# Side-chain choices for a minibinder against YbgC

This site on YbgC, an acyl-CoA thioester hydrolase from Gammaproteobacteria, poses a mixed chemical problem. Positively charged arginine and lysine sit beside nonpolar phenylalanine and proline, among loops with exposed backbone groups. A binder has to cover the greasy surfaces while leaving the polar groups a partner or access to water.

Target sequence: METTHSQDHTLFFDVRDYECDMQGIVNNAVYQNYLEHARHQFIKSRGLDFADITAQGIHLVLIKAETHYKRPLKSGDRFYVTTKTEKLSRFKLLFQQNIYREDDTLMLESQMTTASINPEGRPIVFADLDKLL

Starting sequence of the 82-residue minibinder: SKFEYYRRLMLRAASRFLNGEITLKQIQRIIDRLKREMKRAGLSKKQIDRILNMAAIKLFKGNEDGDPEIDDVIEHINSLFQ

Co-folded model of the target and the binder:
């Protein structure tokens, strides 16, 4: 029997002044950086090395990103990103990522679909996918 | 051109499979036949590989629901590069 889901991984952040506009609101583009960093840390926490994956001819590519903004992060906020995964197919891994302010208020929900592809864009099997579940 | 002719045939087979018009075994046989025909028609390995890649990508994009039969066709195509 195969595992198809991971448990949550949590990563803590502080909002930095340079991430904010003149009103102290975090720029929308910055949220993608938080989510991407959390995905990279999740992958590393499972013992995977991006250089080794690339050397195998496997590229993990974000092919769909769905982001639902609930409440804005502001200057001075402390927050955390939760990351968990779901196997969608032999070639696709879903990252389910939420952002919570330190008081546990839901700030953002996201669904990030990645695919394992070769340099020509063809989907290929990623043998270590199960390490991410 | 020969490339465009076979590109259209291959992508049509992928579309027919995605639409439920042909079975898994049928599309596997069509892909194998088209590869042989492309070789016989004088297409280069690079040209044939491009058409096979296009089919795999089309099938992948059409598999929003994670249908294992669609993935099986993609893996069949992948086996043809070896």
């Amino acid at each position: 029997m195969e595992t198809t889901h991971s448990q949550d991984h949590t990563l803590f952040f502080d909002v930095r002044d340079y991430e904010c506009d003149m009103q102290g609101i975090v720029n929308n583009a910055v949220y993608q950086n938080y989510l991407e960093h959390a995905r990279h840390q999740f992958i590393k926490s499972r013992g995977l090395d991006f250089a080794d994956i690339t050397a195998q001819g496997i590229h993990l590519v974000l092919i769909k990103a769905e982001t639902h903004y609930k409440r804005p992060l502001k200057s001075g906020d402390r927050f955390y990103v939760t990351t968990k995964t779901e196997k969608l197919s032999r070639f696709k891994l879903l990252f389910q990522q939420n952002i919570y302010r330190e008081d546990d208020t839901l700030m953002l929900e996201s669904q990030m679909t990645t695919a394992s592809i070769n340099p020509e864009g063809r989907p290929i099997v990623f043998a270590d996918l199960d390490k991410l579940l | 051109s020969k490339f465009e002719y076979y590109r259209r045939l291959m992508l049509r087979a992928a579309s027919r499979f995605l639409n439920g018009e042909i079975t898994l075994k049928q599309i596997q046989r069509i892909i194998d036949r088209l590869k042989r025909e492309m070789k016989r028609a004088g297409l280069s390995k690079k040209q044939i590989d491009r058409i096979l890649n296009m089919a795999a990508i089309k099938l992948f994009k059409g598999n929003e629901d994670g249908d294992p039969e669609i993935d099986d066709v993609i893996e069949h195509i992948n086996s043809l590069f070896q």

All structures and binding effects here are computed, and only experiments could confirm them.

The starting binder engages mainly through its third and fourth helices. Its Phe60 and Ile74 meet the target's Phe91 and Pro123, its Asp72 and Glu75 pair with target Arg90, and its Asn53, Ala56, Asn78 and Phe81 gather around target Arg122. Each design makes one substitution in the baseline, meaning the best binder so far.

## Glycine in place of Phe81

This substitution makes predicted binding weaker. Phe81, in the binder's terminal loop, rests against target Arg122, and with glycine the complex cannot be modelled reliably. Aromatic rings make good partners for arginine's flat, charged end, so losing the ring probably contributes. The baseline stays.

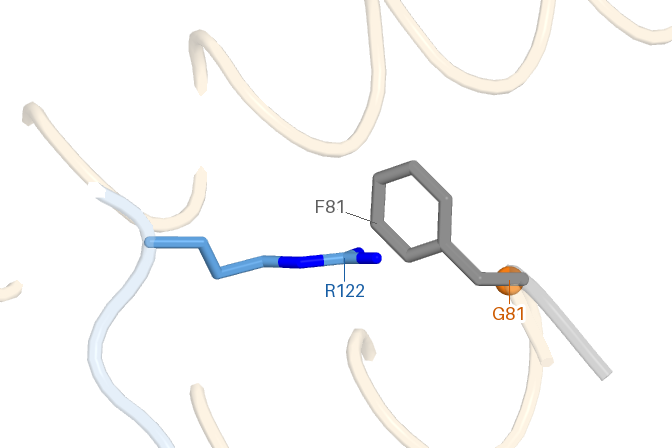
Glycine in place of Phe81 near target Arg122, with the old residue gray, the new one orange and the target blue. Here and below, any dashes link polar atoms that lie close in one sampled model; the text goes by what most predictions agree on, which may be fewer bonds.

## Alanine in place of Val73

Judged against the baseline, alanine in place of Val73 confers improved predicted binding. Neither residue at this position in helix 4 touches the target steadily, so the contacts do not explain the gain. Ala73 is carried forward.

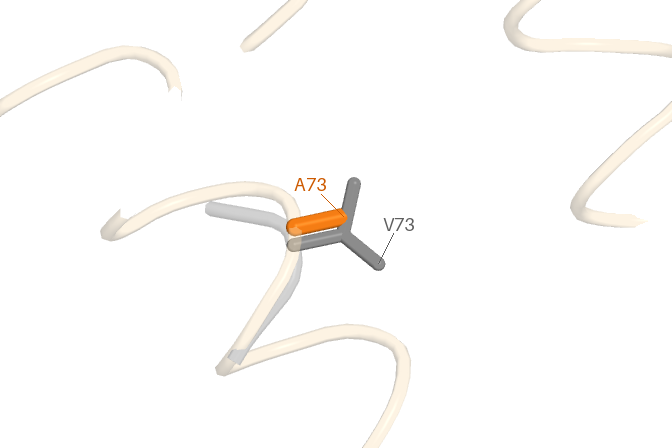
Alanine in place of Val73, with no target residue close enough to draw.

## Glutamate in place of Asp72

With glutamate here, the predicted binding outlook is likely neutral. Either acid reaches from helix 4 to form a salt bridge with target Arg90. Elsewhere, binder Glu75 gains contact with target Phe91, while binder Pro68 loses its backbone hydrogen bond to target Arg90. The charge pairing appears to tolerate a longer side chain. The baseline keeps Asp72.

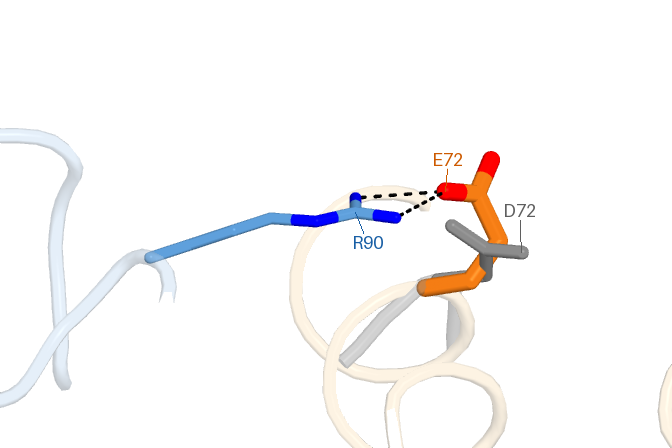
Glutamate in place of Asp72, beside target Arg90.

## Methionine in place of Ala56

Against the target, this substitution is predicted to make for a worse binder. Ala56 in helix 3 touches target Arg122, and methionine also reaches Pro123. New contacts form elsewhere with target Lys92, Arg90 and Val125. However, binder Asn53 loses its hydrogen bond to target Arg122, and binder Ile57 and Ile74 part from target Gly121 and Pro123, respectively. The extra bulk seems to shift the interface at a net cost, and Ala56 stays.

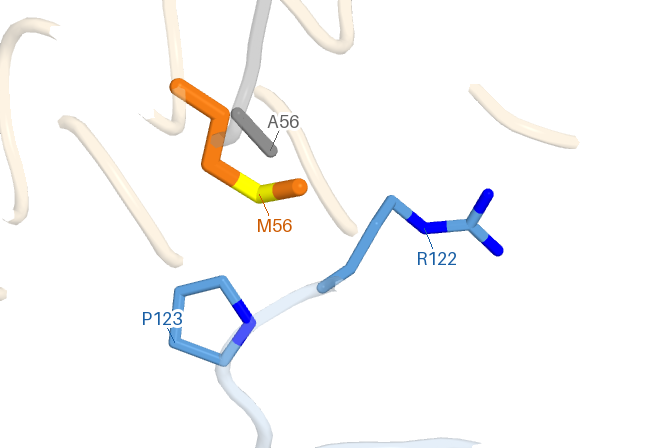
Methionine in place of Ala56, with target Arg122 and Pro123.

## Aspartate in place of Phe81

With aspartate in place of Phe81, predicted binding goes down. The acid forms a salt bridge with target Arg122, replacing the ring's packing. Opposite charges look attractive, but an exposed salt bridge competes with water and may be worth less than a broad aromatic contact. The baseline is unchanged.

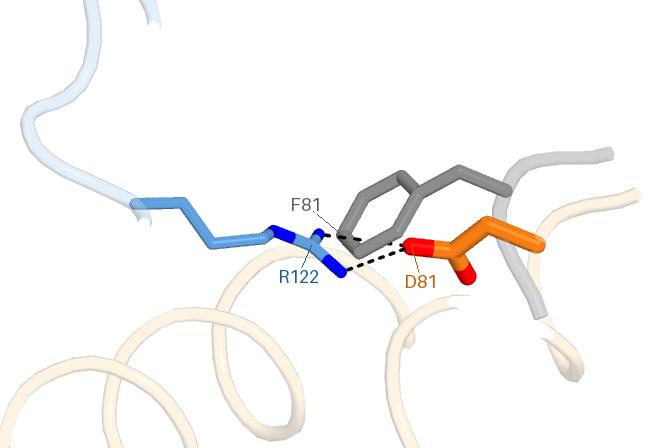
Aspartate in place of Phe81, beside target Arg122.

## Leucine in place of Phe60

Leucine here makes predicted binding essentially no different. From helix 3, Phe60 nestles among target Ile63, Phe91, Lys92, Ala115 and Pro123. Leucine keeps all but Ile63, and its backbone hydrogen-bonds to Lys92. Binder residues 53, 56 and 57 also exchange contacts along the target loop from Gly121 to Pro123. This patch apparently accepts a nonpolar side chain without a ring. Phe60 remains in the baseline.

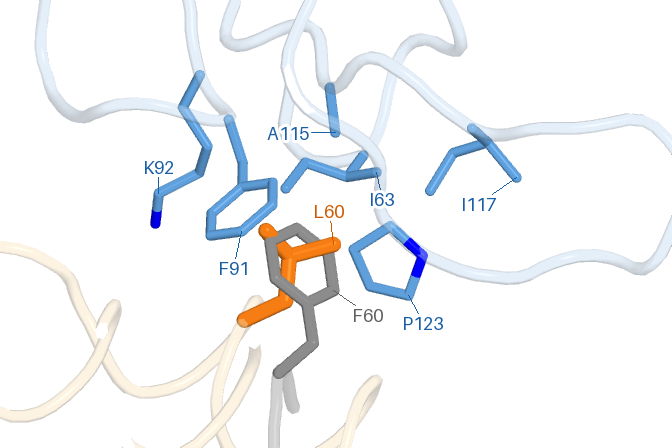
Leucine in place of Phe60, among target Ile63, Phe91, Lys92, Ala115, Ile117 and Pro123.

## Tyrosine in place of Asp71

Judged against the baseline, this substitution confers greatly diminished predicted binding. Asp71 in helix 4 lies against target Arg90 and Phe91, whereas the tyrosine design finds no dependable placement. A large ring may crowd this loop, and it also removes a negative charge from a positive neighborhood. Asp71 is kept.

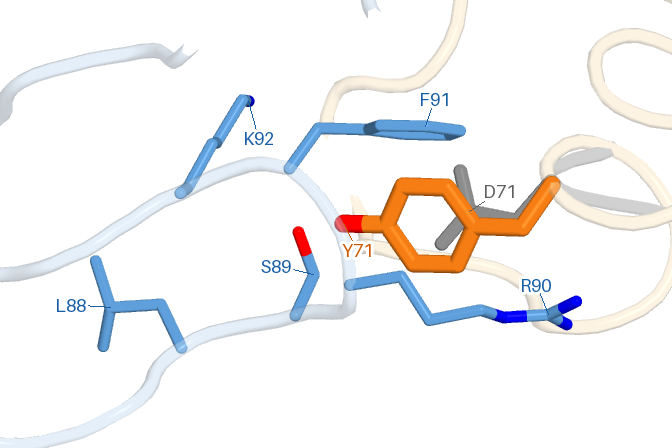
Tyrosine in place of Asp71, overlaid on the baseline's pose near target Leu88, Ser89, Arg90, Phe91 and Lys92.

## Glutamate in place of Ile74

The predicted binding outlook for this design is strongly negative. Ile74 in helix 4 covers target Phe91 and Pro123, and with glutamate the binder's position becomes uncertain. Pressing a carboxylate against those nonpolar rings would probably strip away its water without supplying a partner. The baseline retains Ile74.

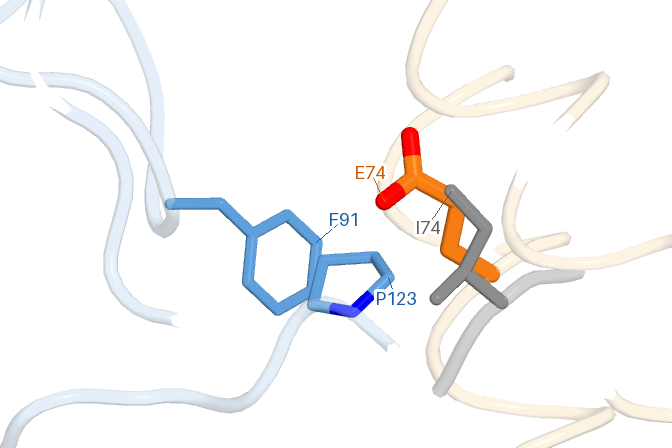
Glutamate in place of Ile74, with target Phe91 and Pro123.

## Phenylalanine in place of Asn78

Phenylalanine here is predicted to make for a far worse binder. Asn78 in helix 4 lies against target Arg122 and hydrogen-bonds to it and to the backbone of Pro123. The new design yields no convincing complex, plausibly because the ring needs more room and cannot make those bonds. Asn78 stays.

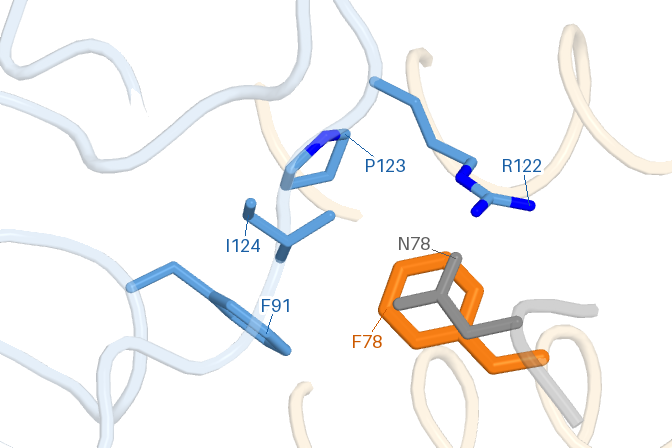
Phenylalanine in place of Asn78, near target Phe91, Arg122, Pro123 and Ile124.

## Tyrosine in place of Phe60

With tyrosine in place of Phe60, predicted binding goes down sharply. Phenylalanine fits the patch around target Ile63 and Ala115, but the tyrosine design has no well-defined bound arrangement. The only addition is a hydroxyl. Taken with leucine's neutral result, this suggests a space that tolerates a smaller nonpolar group but resists added length or polarity. The baseline keeps Phe60.

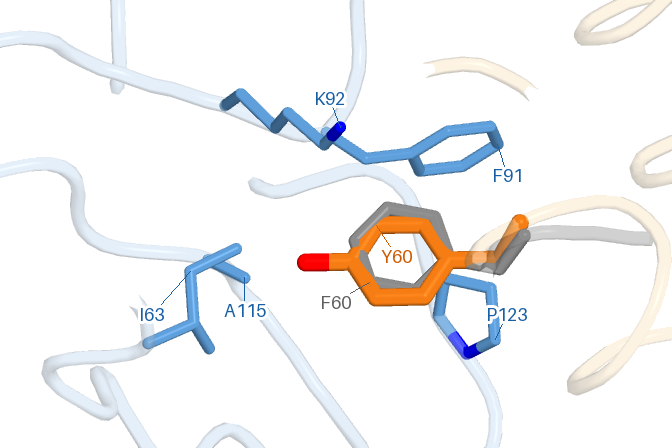
Tyrosine in place of Phe60, among target Ile63, Phe91, Lys92, Ala115 and Pro123.

## Glycine in place of Asp72

This substitution makes predicted binding much weaker. It removes the acid that pairs with target Arg90, and no reliable complex emerges. Since glutamate is tolerated, the lost charge is a likely cause, although glycine may also loosen helix 4. Asp72 is retained.

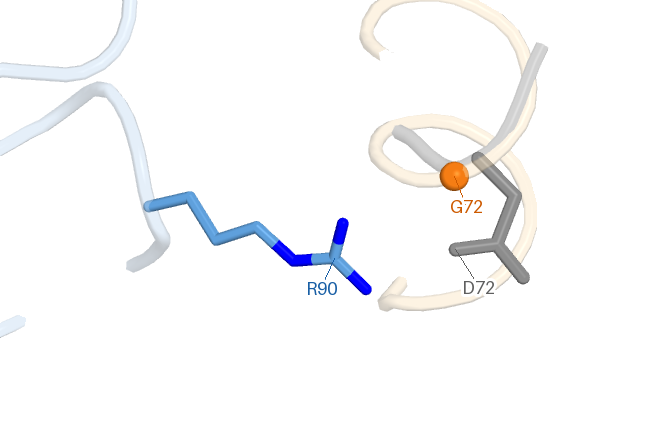
Glycine in place of Asp72, beside target Arg90.

## Asparagine in place of Gly66

Compared with the baseline, asparagine here confers improved predicted binding. Gly66, in a binder loop, has no lasting contact with the target. Asparagine reaches target Leu88 and Ser89 and hydrogen-bonds to Lys92, which probably helps by extending the interface while preserving existing contacts. Asn66 joins Ala73 in the baseline.

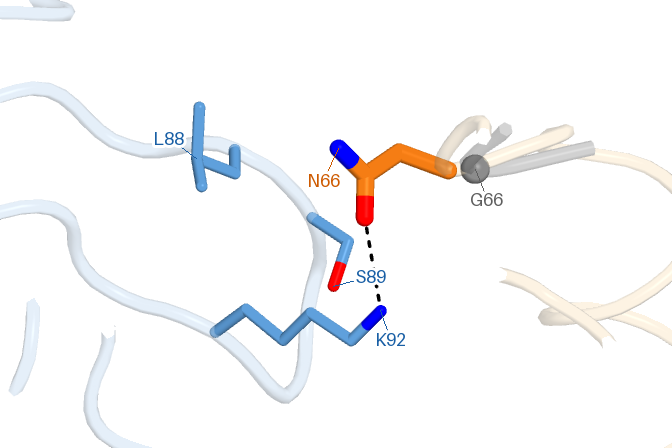
Asparagine in place of Gly66, with target Leu88, Ser89 and Lys92.

## Arginine in place of Asn78

For this substitution, the computed binding outlook is strongly negative. Asn78 hydrogen-bonds to target Arg122 and the Pro123 backbone, while the arginine design cannot be placed with confidence. Repulsion from target Arg122 may contribute, but phenylalanine's similar result suggests a need for asparagine's compact shape and bonding geometry. The baseline stands.

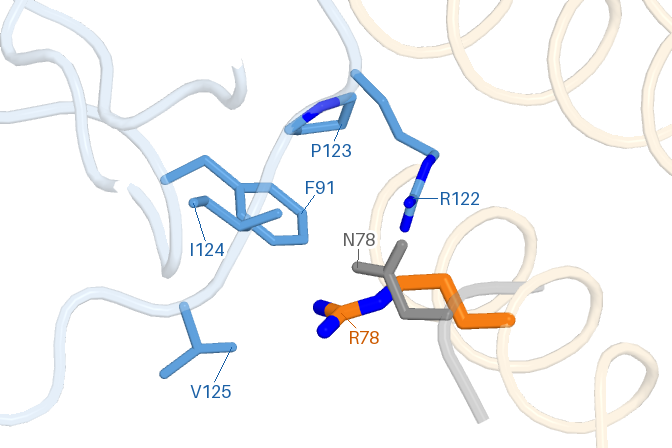
Arginine in place of Asn78, near target Phe91, Arg122, Pro123, Ile124 and Val125.

## Asparagine in place of Phe81

Against the target, this substitution is expected to make for a far worse binder. The ring lying against target Arg122 is gone, and the modelled complex is unreliable. A small neutral amide offers neither phenylalanine's surface nor aspartate's charge, which may explain the loss. Phe81 stays.

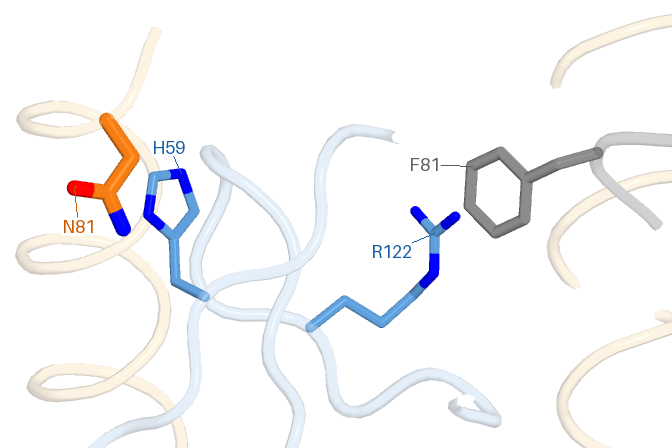
Asparagine in place of Phe81, overlaid on the baseline's pose near target His59 and Arg122.

## Threonine in place of Asn53

With threonine in place of Asn53, predicted binding goes up. Asn53 in helix 3 both touches and hydrogen-bonds to target Arg122, and threonine keeps only the packing. The contacts do not account for the gain, though they suggest that this hydrogen bond is dispensable. Thr53 enters the baseline.

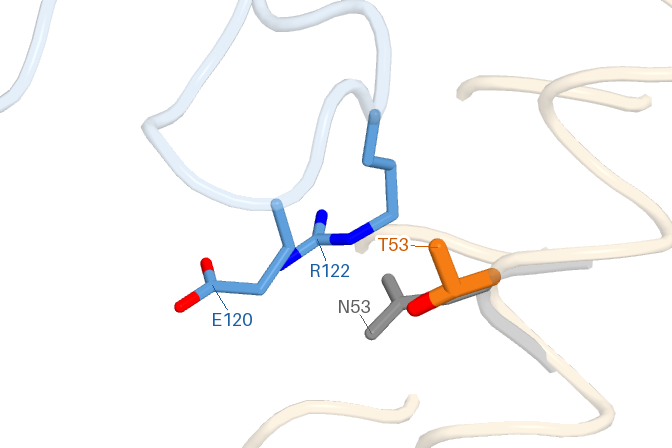
Threonine in place of Asn53, with target Glu120 and Arg122.

## Glutamine in place of Phe81

Glutamine here makes predicted binding much weaker. Without the ring against target Arg122, the binder again lacks a trustworthy placement, so a longer amide seems no better a stand-in for an aromatic surface. The contacts leave unexplained why both amides cost more than glycine does in an earlier baseline. Phe81 is kept.

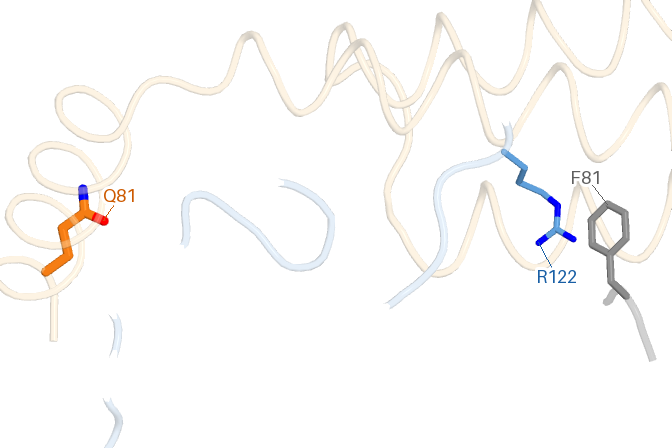
Glutamine in place of Phe81, overlaid on the baseline's pose near target Arg122.

## The resulting design and what the target wants

The best design carries threonine in place of Asn53, asparagine in place of Gly66 and alanine in place of Val73. It is predicted to bind far better than the start, with a confidently modelled interface.

Final sequence: SKFEYYRRLMLRAASRFLNGEITLKQIQRIIDRLKREMKRAGLSKKQIDRILTMAAIKLFKGNEDNDPEIDDAIEHINSLFQ

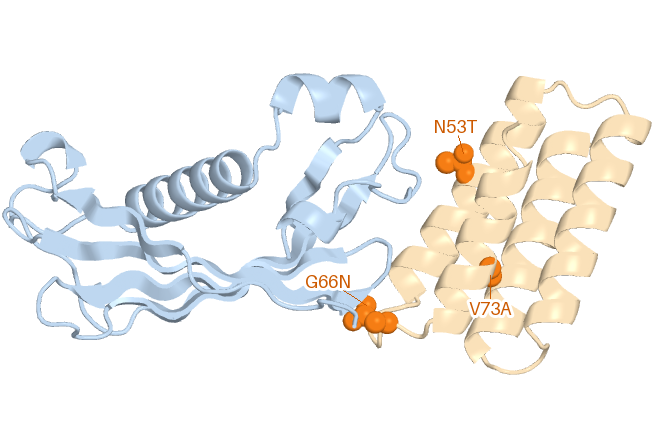
The whole final complex, with the target pale blue, the binder pale orange and the side chains that differ from the start as orange spheres.

The predictions favor a nonpolar center, with phenylalanine or leucine at binder position 60 and isoleucine at 74 covering target Phe91 and Pro123. Beside it, they favor acids around target Arg90: aspartate at binder position 71 and either acid at 72. Binder Glu75 also pairs with that arginine, although no design tests it.

Around target Arg122, the favored binder residues are a compact threonine at 53, a small alanine at 56, a hydrogen-bonding asparagine at 78 and an aromatic phenylalanine at 81. Asparagine at 66 extends the interface toward target Leu88, Ser89 and Lys92, while alanine at 73 is favored without any steady contact.

The predictions argue against tyrosine at 60, a charge at 74, bulky replacements at 56, 71 or 78, glycine at 72, and trading the ring at 81 for glycine or a polar side chain.